User: A phenylalanine on one strand of the target, a DUF4286 domain-containing protein from Porphyromonas, sits among several aromatic side chains of an 88-residue minibinder. What holds the two together?

Target sequence: MDKYIYNITFHVSKAVSKEVLEYIKTSLIPIWNGYSHWDTPRLMRVHTPQEDVEAFALQYEVKSIDRLSEFNEHTDKALLLLLDAYPQKVMPFSVLMQEEVWDA

Starting binder: NNKPPIDIKIYVTPARGKVLVVADYIDQKGFVFAQLAFRFEEEDFTEEKAESIVLYFAREAGFGPVKNLEFIYGTEEDSKALKEILDN

Computed backbone of the complex, before any changes:
Amino acid sequence: MDKYIYNITFHVSKAVSKEVLEYIKTSLIPIWNGYSHWDTPRLMRVHTPQEDVEAFALQYEVKSIDRLSEFNEHTDKALLLLLDAYPQKVMPFSVLMQEEVWDA
Amino acid sequence: NNKPPIDIKIYVTPARGKVLVVADYIDQKGFVFAQLAFRFEEEDFTEEKAESIVLYFAREAGFGPVKNLEFIYGTEEDSKALKEILDN
Repeated sequence: MDKYIYNITFHVSKAVSKEVLEYIKTSLIPIWNGYSHWDTPRLMRVHTPQEDVEAFALQYEVKSIDRLSEFNEHTDKALLLLLDAYPQKVMPFSVLMQEEVWDA
Repeated sequence: NNKPPIDIKIYVTPARGKVLVVADYIDQKGFVFAQLAFRFEEEDFTEEKAESIVLYFAREAGFGPVKNLEFIYGTEEDSKALKEILDN
């Protein structure tokens, strides 16, 4: 059984990181939680050695990989509004991960 | 480095005095496995700056060597669609 995690990490200039984090929590996540292809959001601060950047990782468990194509970063309004508000200061980087099973 | 090669498509769409850049990182089966998005002020955008950022993220993420990298510019229709999304 293949289990996928959508991970998006927002790399944000420290100058706007409080505002961006607030937008992620209060605007982006409530909208993205309404999508049917994923659930179980997790939001984490990523500890990074970079002095002028903060990073926030948002993960969803993908319920349906076949329907994930309905999500498109090129056209997602909540994401595009964030990028438009903070040009060059917010760089979301997303990776689709597949769970590996092991015997511990 | 024994990682499989990747392709990169960098989409550039001007709208509202800014440029939306979305980079798709693509495996050899054509699957988009990662994406990077950012905006430039239109006067600050160069292909060199955008490519430098896109390749930096590929190196930090540990992706394989880049086989093909291509810039794809949005049409006037693409810019209009983006403006509609941002305005509404």

Advisor: That residue is the target's F93. The binder's third strand pairs with the target's strand through backbone hydrogen bonds, while other binder residues meet the helical face around the target's L80 and D84. All structures and outcomes here come from predictions, not measurements, and real binding may differ. Each step edits the template, the best binder so far, and only improvements carry forward.

User: The first edit is R16I. This loop arginine forms a salt bridge with the target's D84.

Advisor: The modelled interaction stays about as strong. I16 has no steady contact, but the binder's K18 and R39 also pair with that aspartate, probably making this bridge redundant.

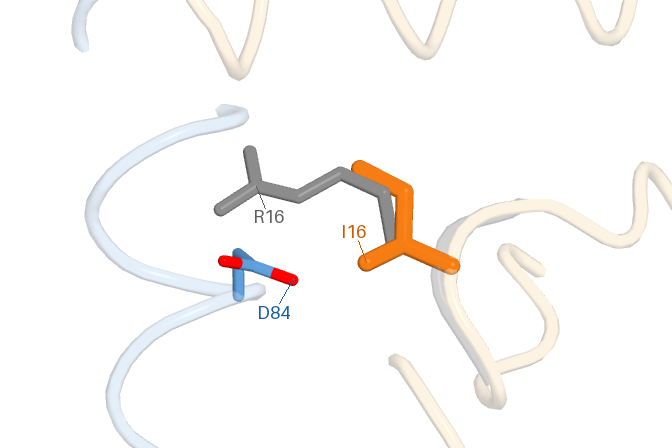
R16I beside the target's D84, with the old side chain gray, the new one orange and target residues blue. The close-ups each come from a single predicted structure, whose polar contacts are dashed; the description keeps to bonds found in a majority of the models.

User: What about F38M, in the third strand? The phenylalanine only grazes the target's L83, V90 and M91.

Advisor: The modelled interface improves, and this becomes the template. M38 rests against the target's M91, displacing the binder's I53 as a contact, while binder residues A37 and D44 gain contacts with the target's P92 and Q88. A flexible chain may fit here better than a rigid ring.

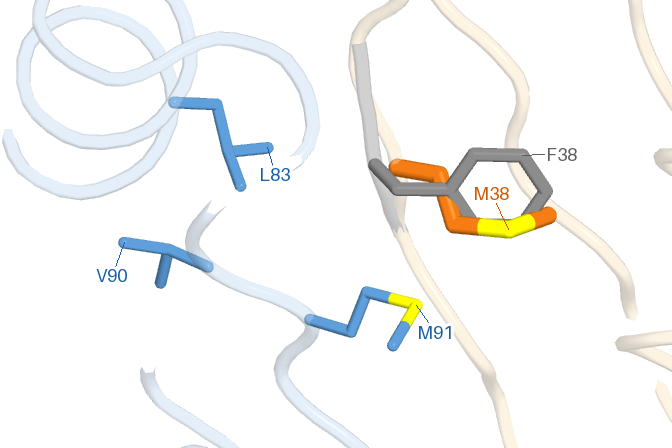
F38M with the target's L83, V90 and M91.

User: Further along that strand is F40M. F40 lies against the target's Q88.

Advisor: No real effect on binding is predicted. Methionine keeps that contact, which suggests a ring is unnecessary, though the binder's D44 loses its own.

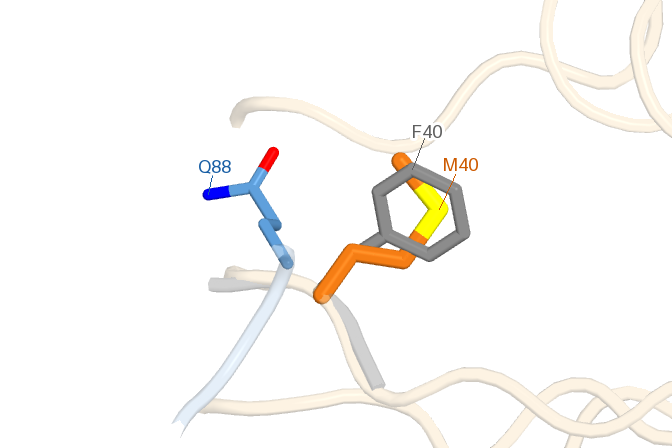
F40M beside the target's Q88.

User: And E41Q? The glutamate only brushes the target's P87 and Q88.

Advisor: The design is about as likely to bind, by the model. Q41 settles against the target's P87, apparently too peripheral a gain to matter.

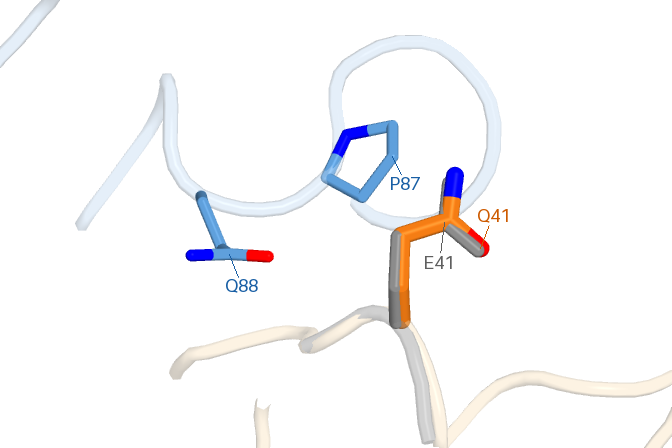
E41Q with the target's P87 and Q88.

User: Take A37G with M38L. A37 touches the target's P92 and hydrogen-bonds to its backbone, while M38 meets the target's M91.

Advisor: The modelled interface deteriorates sharply, so the template stands. No reliable placement of the binder emerges, leaving no contacts to interpret. Glycine may loosen the pairing strand, or branched leucine may fit poorly, but this step cannot separate them.

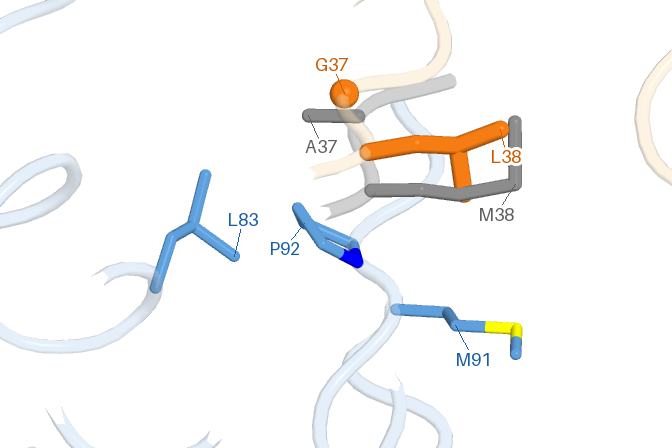
A37G and M38L with the target's L83, M91 and P92.

User: Now A37M with F40V, replacing the alanine against the target's P92 and the ring against its Q88?

Advisor: The pair is predicted to boost binding, and both edits join the template. M37 keeps the backbone bond and spans the target's E73, L79, L83 and P92. V40 still touches the target's Q88, and the binder's L82 gains the target's L80. Methionine plausibly fills a largely hydrophobic space that alanine left open, although neither edit is tested alone.

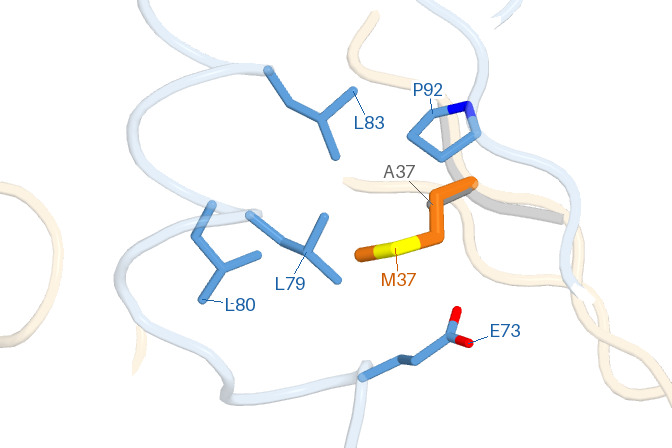
A37M with the target's E73, L79, L80, L83 and P92.

User: What does M37R do to that spread of contacts across the target's E73, L79, L83 and P92?

Advisor: It is expected neither to help nor to hurt, so methionine stays. R37 retains the strand pairing, lies along both target leucines and hydrogen-bonds to the backbone of the target's E73. Its long hydrocarbon stem probably stands in for methionine.

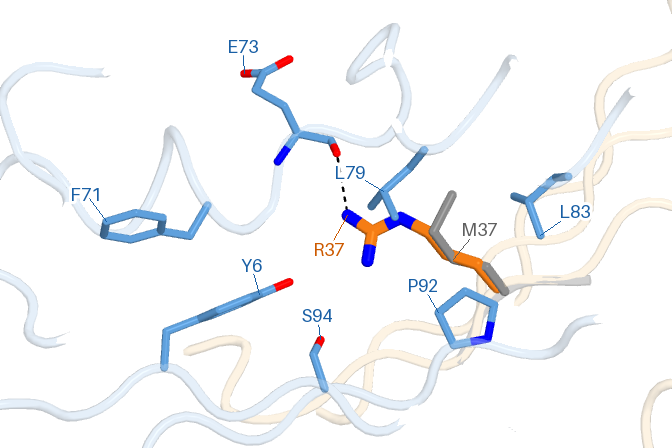
M37R among target residues including E73, L79, L83 and P92.

User: Consider Y25K with M37Q. Y25, in the second strand, leans on the target's F93, and M37 occupies that same space beside the target's leucines.

Advisor: The modelled interaction gets much weaker, and both are dropped. K25 scarcely reaches the target's F93. Q37 hydrogen-bonds to the target's E73 and keeps L83, but loses L79. Reduced hydrophobic packing at either position could be responsible.

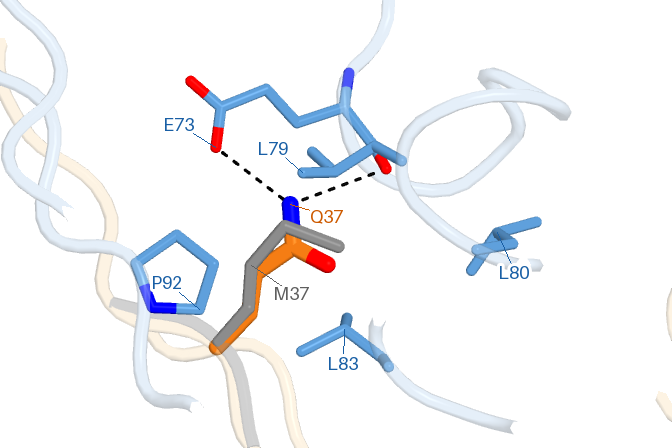
M37Q with the target's E73, L79, L80, L83 and P92.

User: Next, Q35S with L86I. Q35 touches the target's E73 and pairs with its S94 backbone; L86, in the second helix, touches the target's L80 and D84.

Advisor: Predicted binding holds level. S35 gives up the target's E73 but adds a hydrogen bond with S94, and I86 keeps only the target's D84. The preserved strand pairing may matter more than the lost contacts.

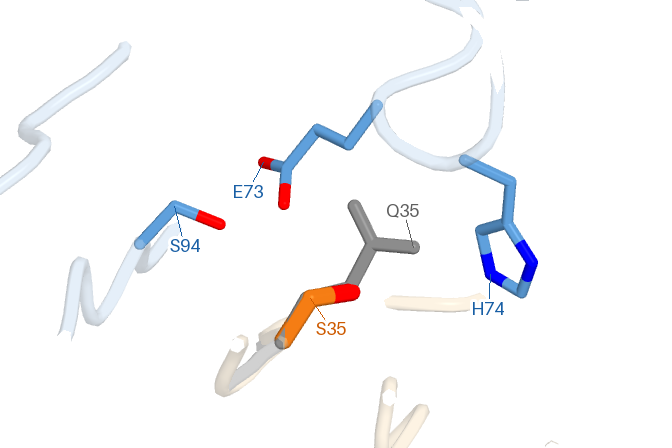
Q35S with the target's E73, H74 and S94.

User: And L86V alone, shortening the side chain against the target's L80 and D84?

Advisor: The modelled interface is essentially unchanged. Valine reaches both, so leucine's extra length seems dispensable.

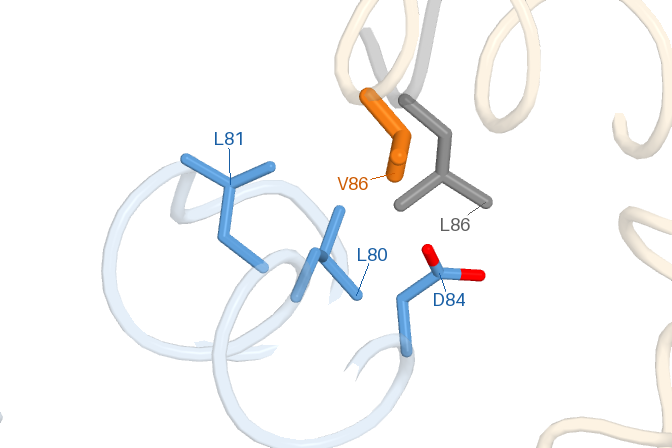
L86V with the target's L80, L81 and D84.

User: Y25F removes the hydroxyl from the ring that leans on the target's F93. What follows?

Advisor: By the model, binding is no more or less likely. F25 keeps the contact, suggesting that the ring supplies it and the hydroxyl adds little.

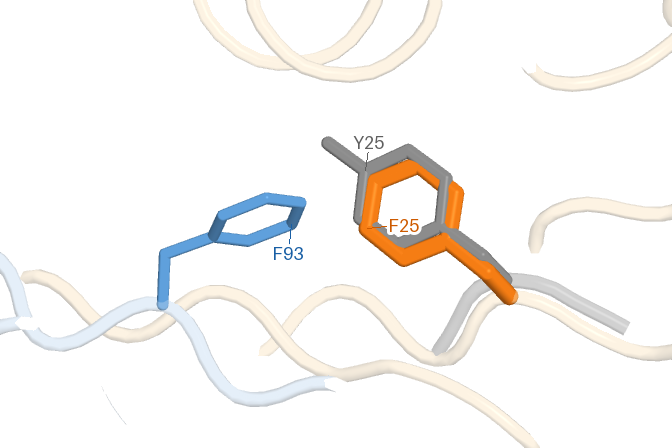
Y25F beside the target's F93.

User: How about L82I, in the second helix? The leucine touches the target's L80.

Advisor: The modelled interaction keeps roughly its strength. I82 has no steady contact, but the binder's L20, I85 and L86 also cover that target leucine, which may cushion the loss.

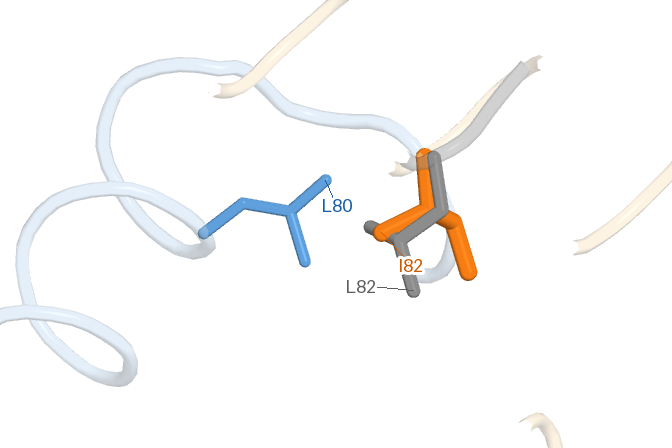
L82I beside the target's L80.

User: Then R39L with V40L. R39 lies on the target's L83, forms a salt bridge with its D84 and bonds to its Q88 backbone. V40 also touches that glutamine.

Advisor: Together they leave predicted binding much the same. L39 loses the salt bridge but keeps the packing and backbone bond, while L40 and now the binder's E41 touch the target's Q88. The charge at binder position 39 looks optional.

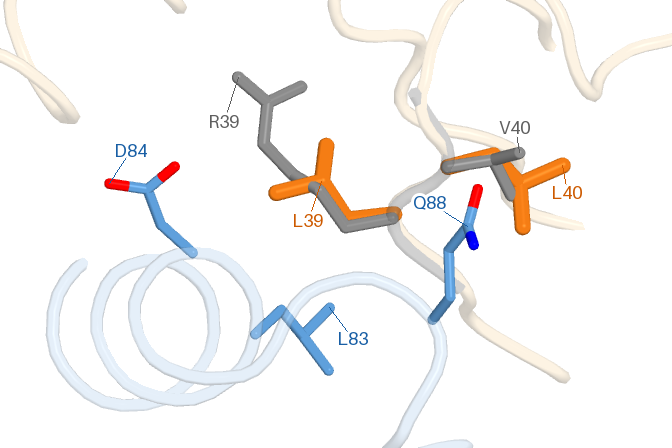
R39L and V40L with the target's L83, D84 and Q88.

User: What of L20M with F57A? L20, in the second strand, meets the target's L80. F57, in the first helix, covers the target's H11, M91 and F93.

Advisor: The modelled interface is neither better nor worse. M20 adds the target's L83, while A57 only skims F93. The binder's L36 and I53 replace its M38 against the target's M91, and this repacking may offset the missing ring.

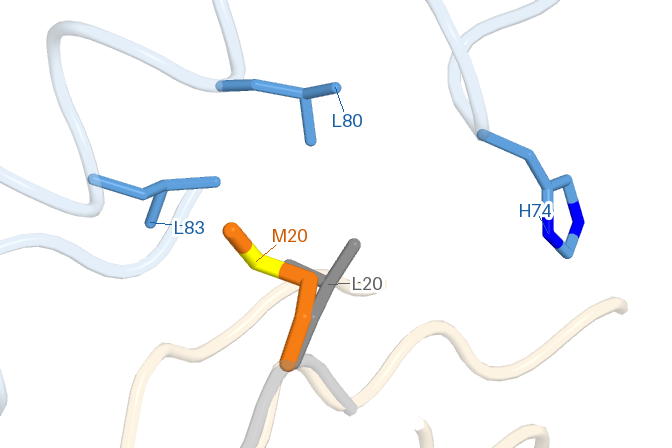
L20M with the target's H74, L80 and L83.

User: Take F33Y with R39S. F33 pairs with the target's L96 backbone, and R39 engages the target's L83, D84 and Q88.

Advisor: Little change in binding is expected. Both backbone bonds survive, and S39 still touches the target's L83 while losing D84. Again the salt bridge appears expendable.

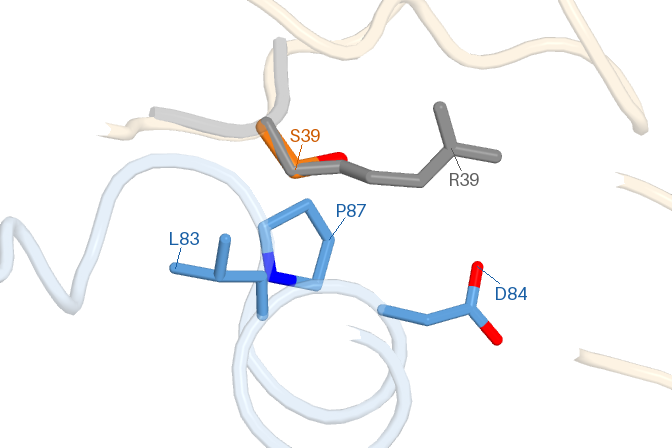
R39S with the target's L83, D84 and P87.

User: And F33M with A34L? F33 makes that backbone bond to the target's L96, and A34 sits against the target's F93 and V95.

Advisor: These are predicted to diminish binding greatly, and neither is kept. M33 loses the backbone bond, and L34 retains only the target's F93. The binder's D24, Y25 and F31 also lose the target's H74, F93 and L96, respectively. Leucine may be too bulky and pry this end apart, though losing the ring at binder position 33 could also contribute.

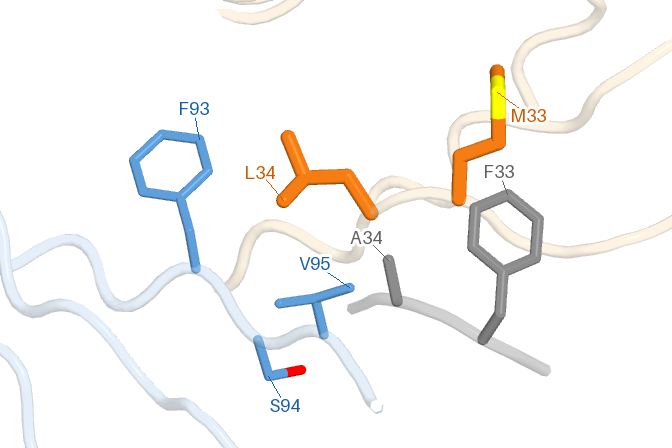
A34L and F33M with the target's F93, S94 and V95.

User: What does L20M do by itself, where leucine meets the target's L80?

Advisor: The modelled interaction is about as strong as before. M20 again adds the target's L83, and the binder's R39 reaches the target's P87, without evident benefit. This suggests the edit was not masking a large cost from F57A.

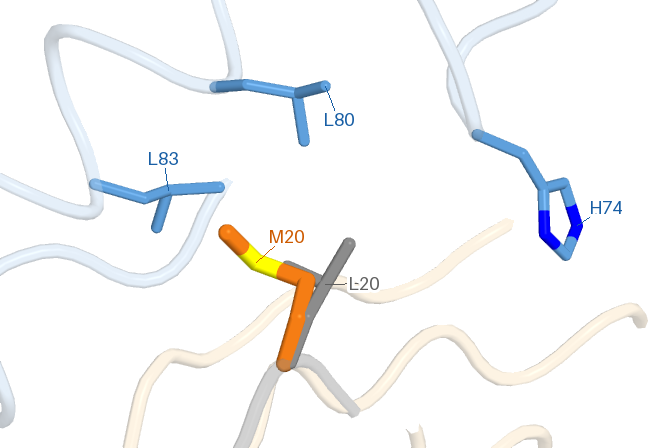
L20M alone with the target's H74, L80 and L83.

User: And Q35E, where glutamine touches the target's E73 and pairs with its S94?

Advisor: It makes no appreciable difference to predicted binding. E35 keeps both contacts despite bringing like charges together; the contacts do not explain why that is tolerated.

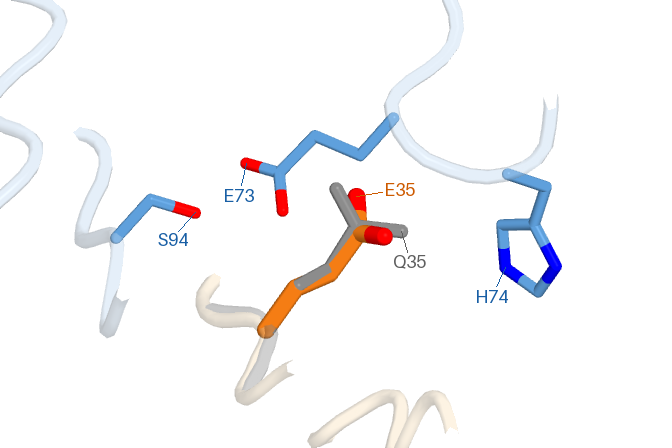
Q35E with the target's E73, H74 and S94.

User: Which design is best overall, and what does this target want?

Advisor: The template carrying A37M, F38M and F40V is far more likely to bind than the start, by the model, and its interface is predicted with confidence.

Final binder: NNKPPIDIKIYVTPARGKVLVVADYIDQKGFVFAQLMMRVEEEDFTEEKAESIVLYFAREAGFGPVKNLEFIYGTEEDSKALKEILDN

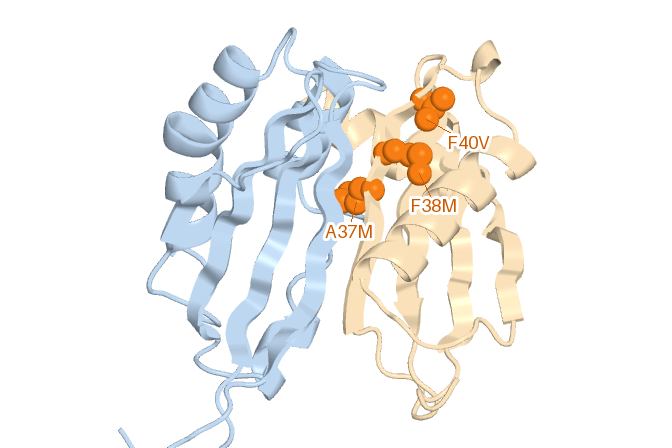
The final complex, with the target pale blue, the binder pale orange and side chains that differ from the start as orange spheres.

The predictions favor continuous strand pairing, with binder positions 33, 35, 37 and 39 bonded to the target's L96, S94, P92 and Q88 backbone. They favor a long side chain at binder position 37, methionine or arginine, reaching the target's L79 and L83, and methionine at 38 against the target's M91. Near the target's F93, the better designs keep rings at binder positions 25 and 33 and a small alanine at 34.

Binder positions 35, 39, 40 and 86 tolerate variety, and single salt bridges to the target's D84 appear optional. The combinations to avoid, each predicted to hurt badly as a pair, are glycine at binder position 37 with leucine at 38, lysine at 25 with glutamine at 37, and methionine at 33 with leucine at 34.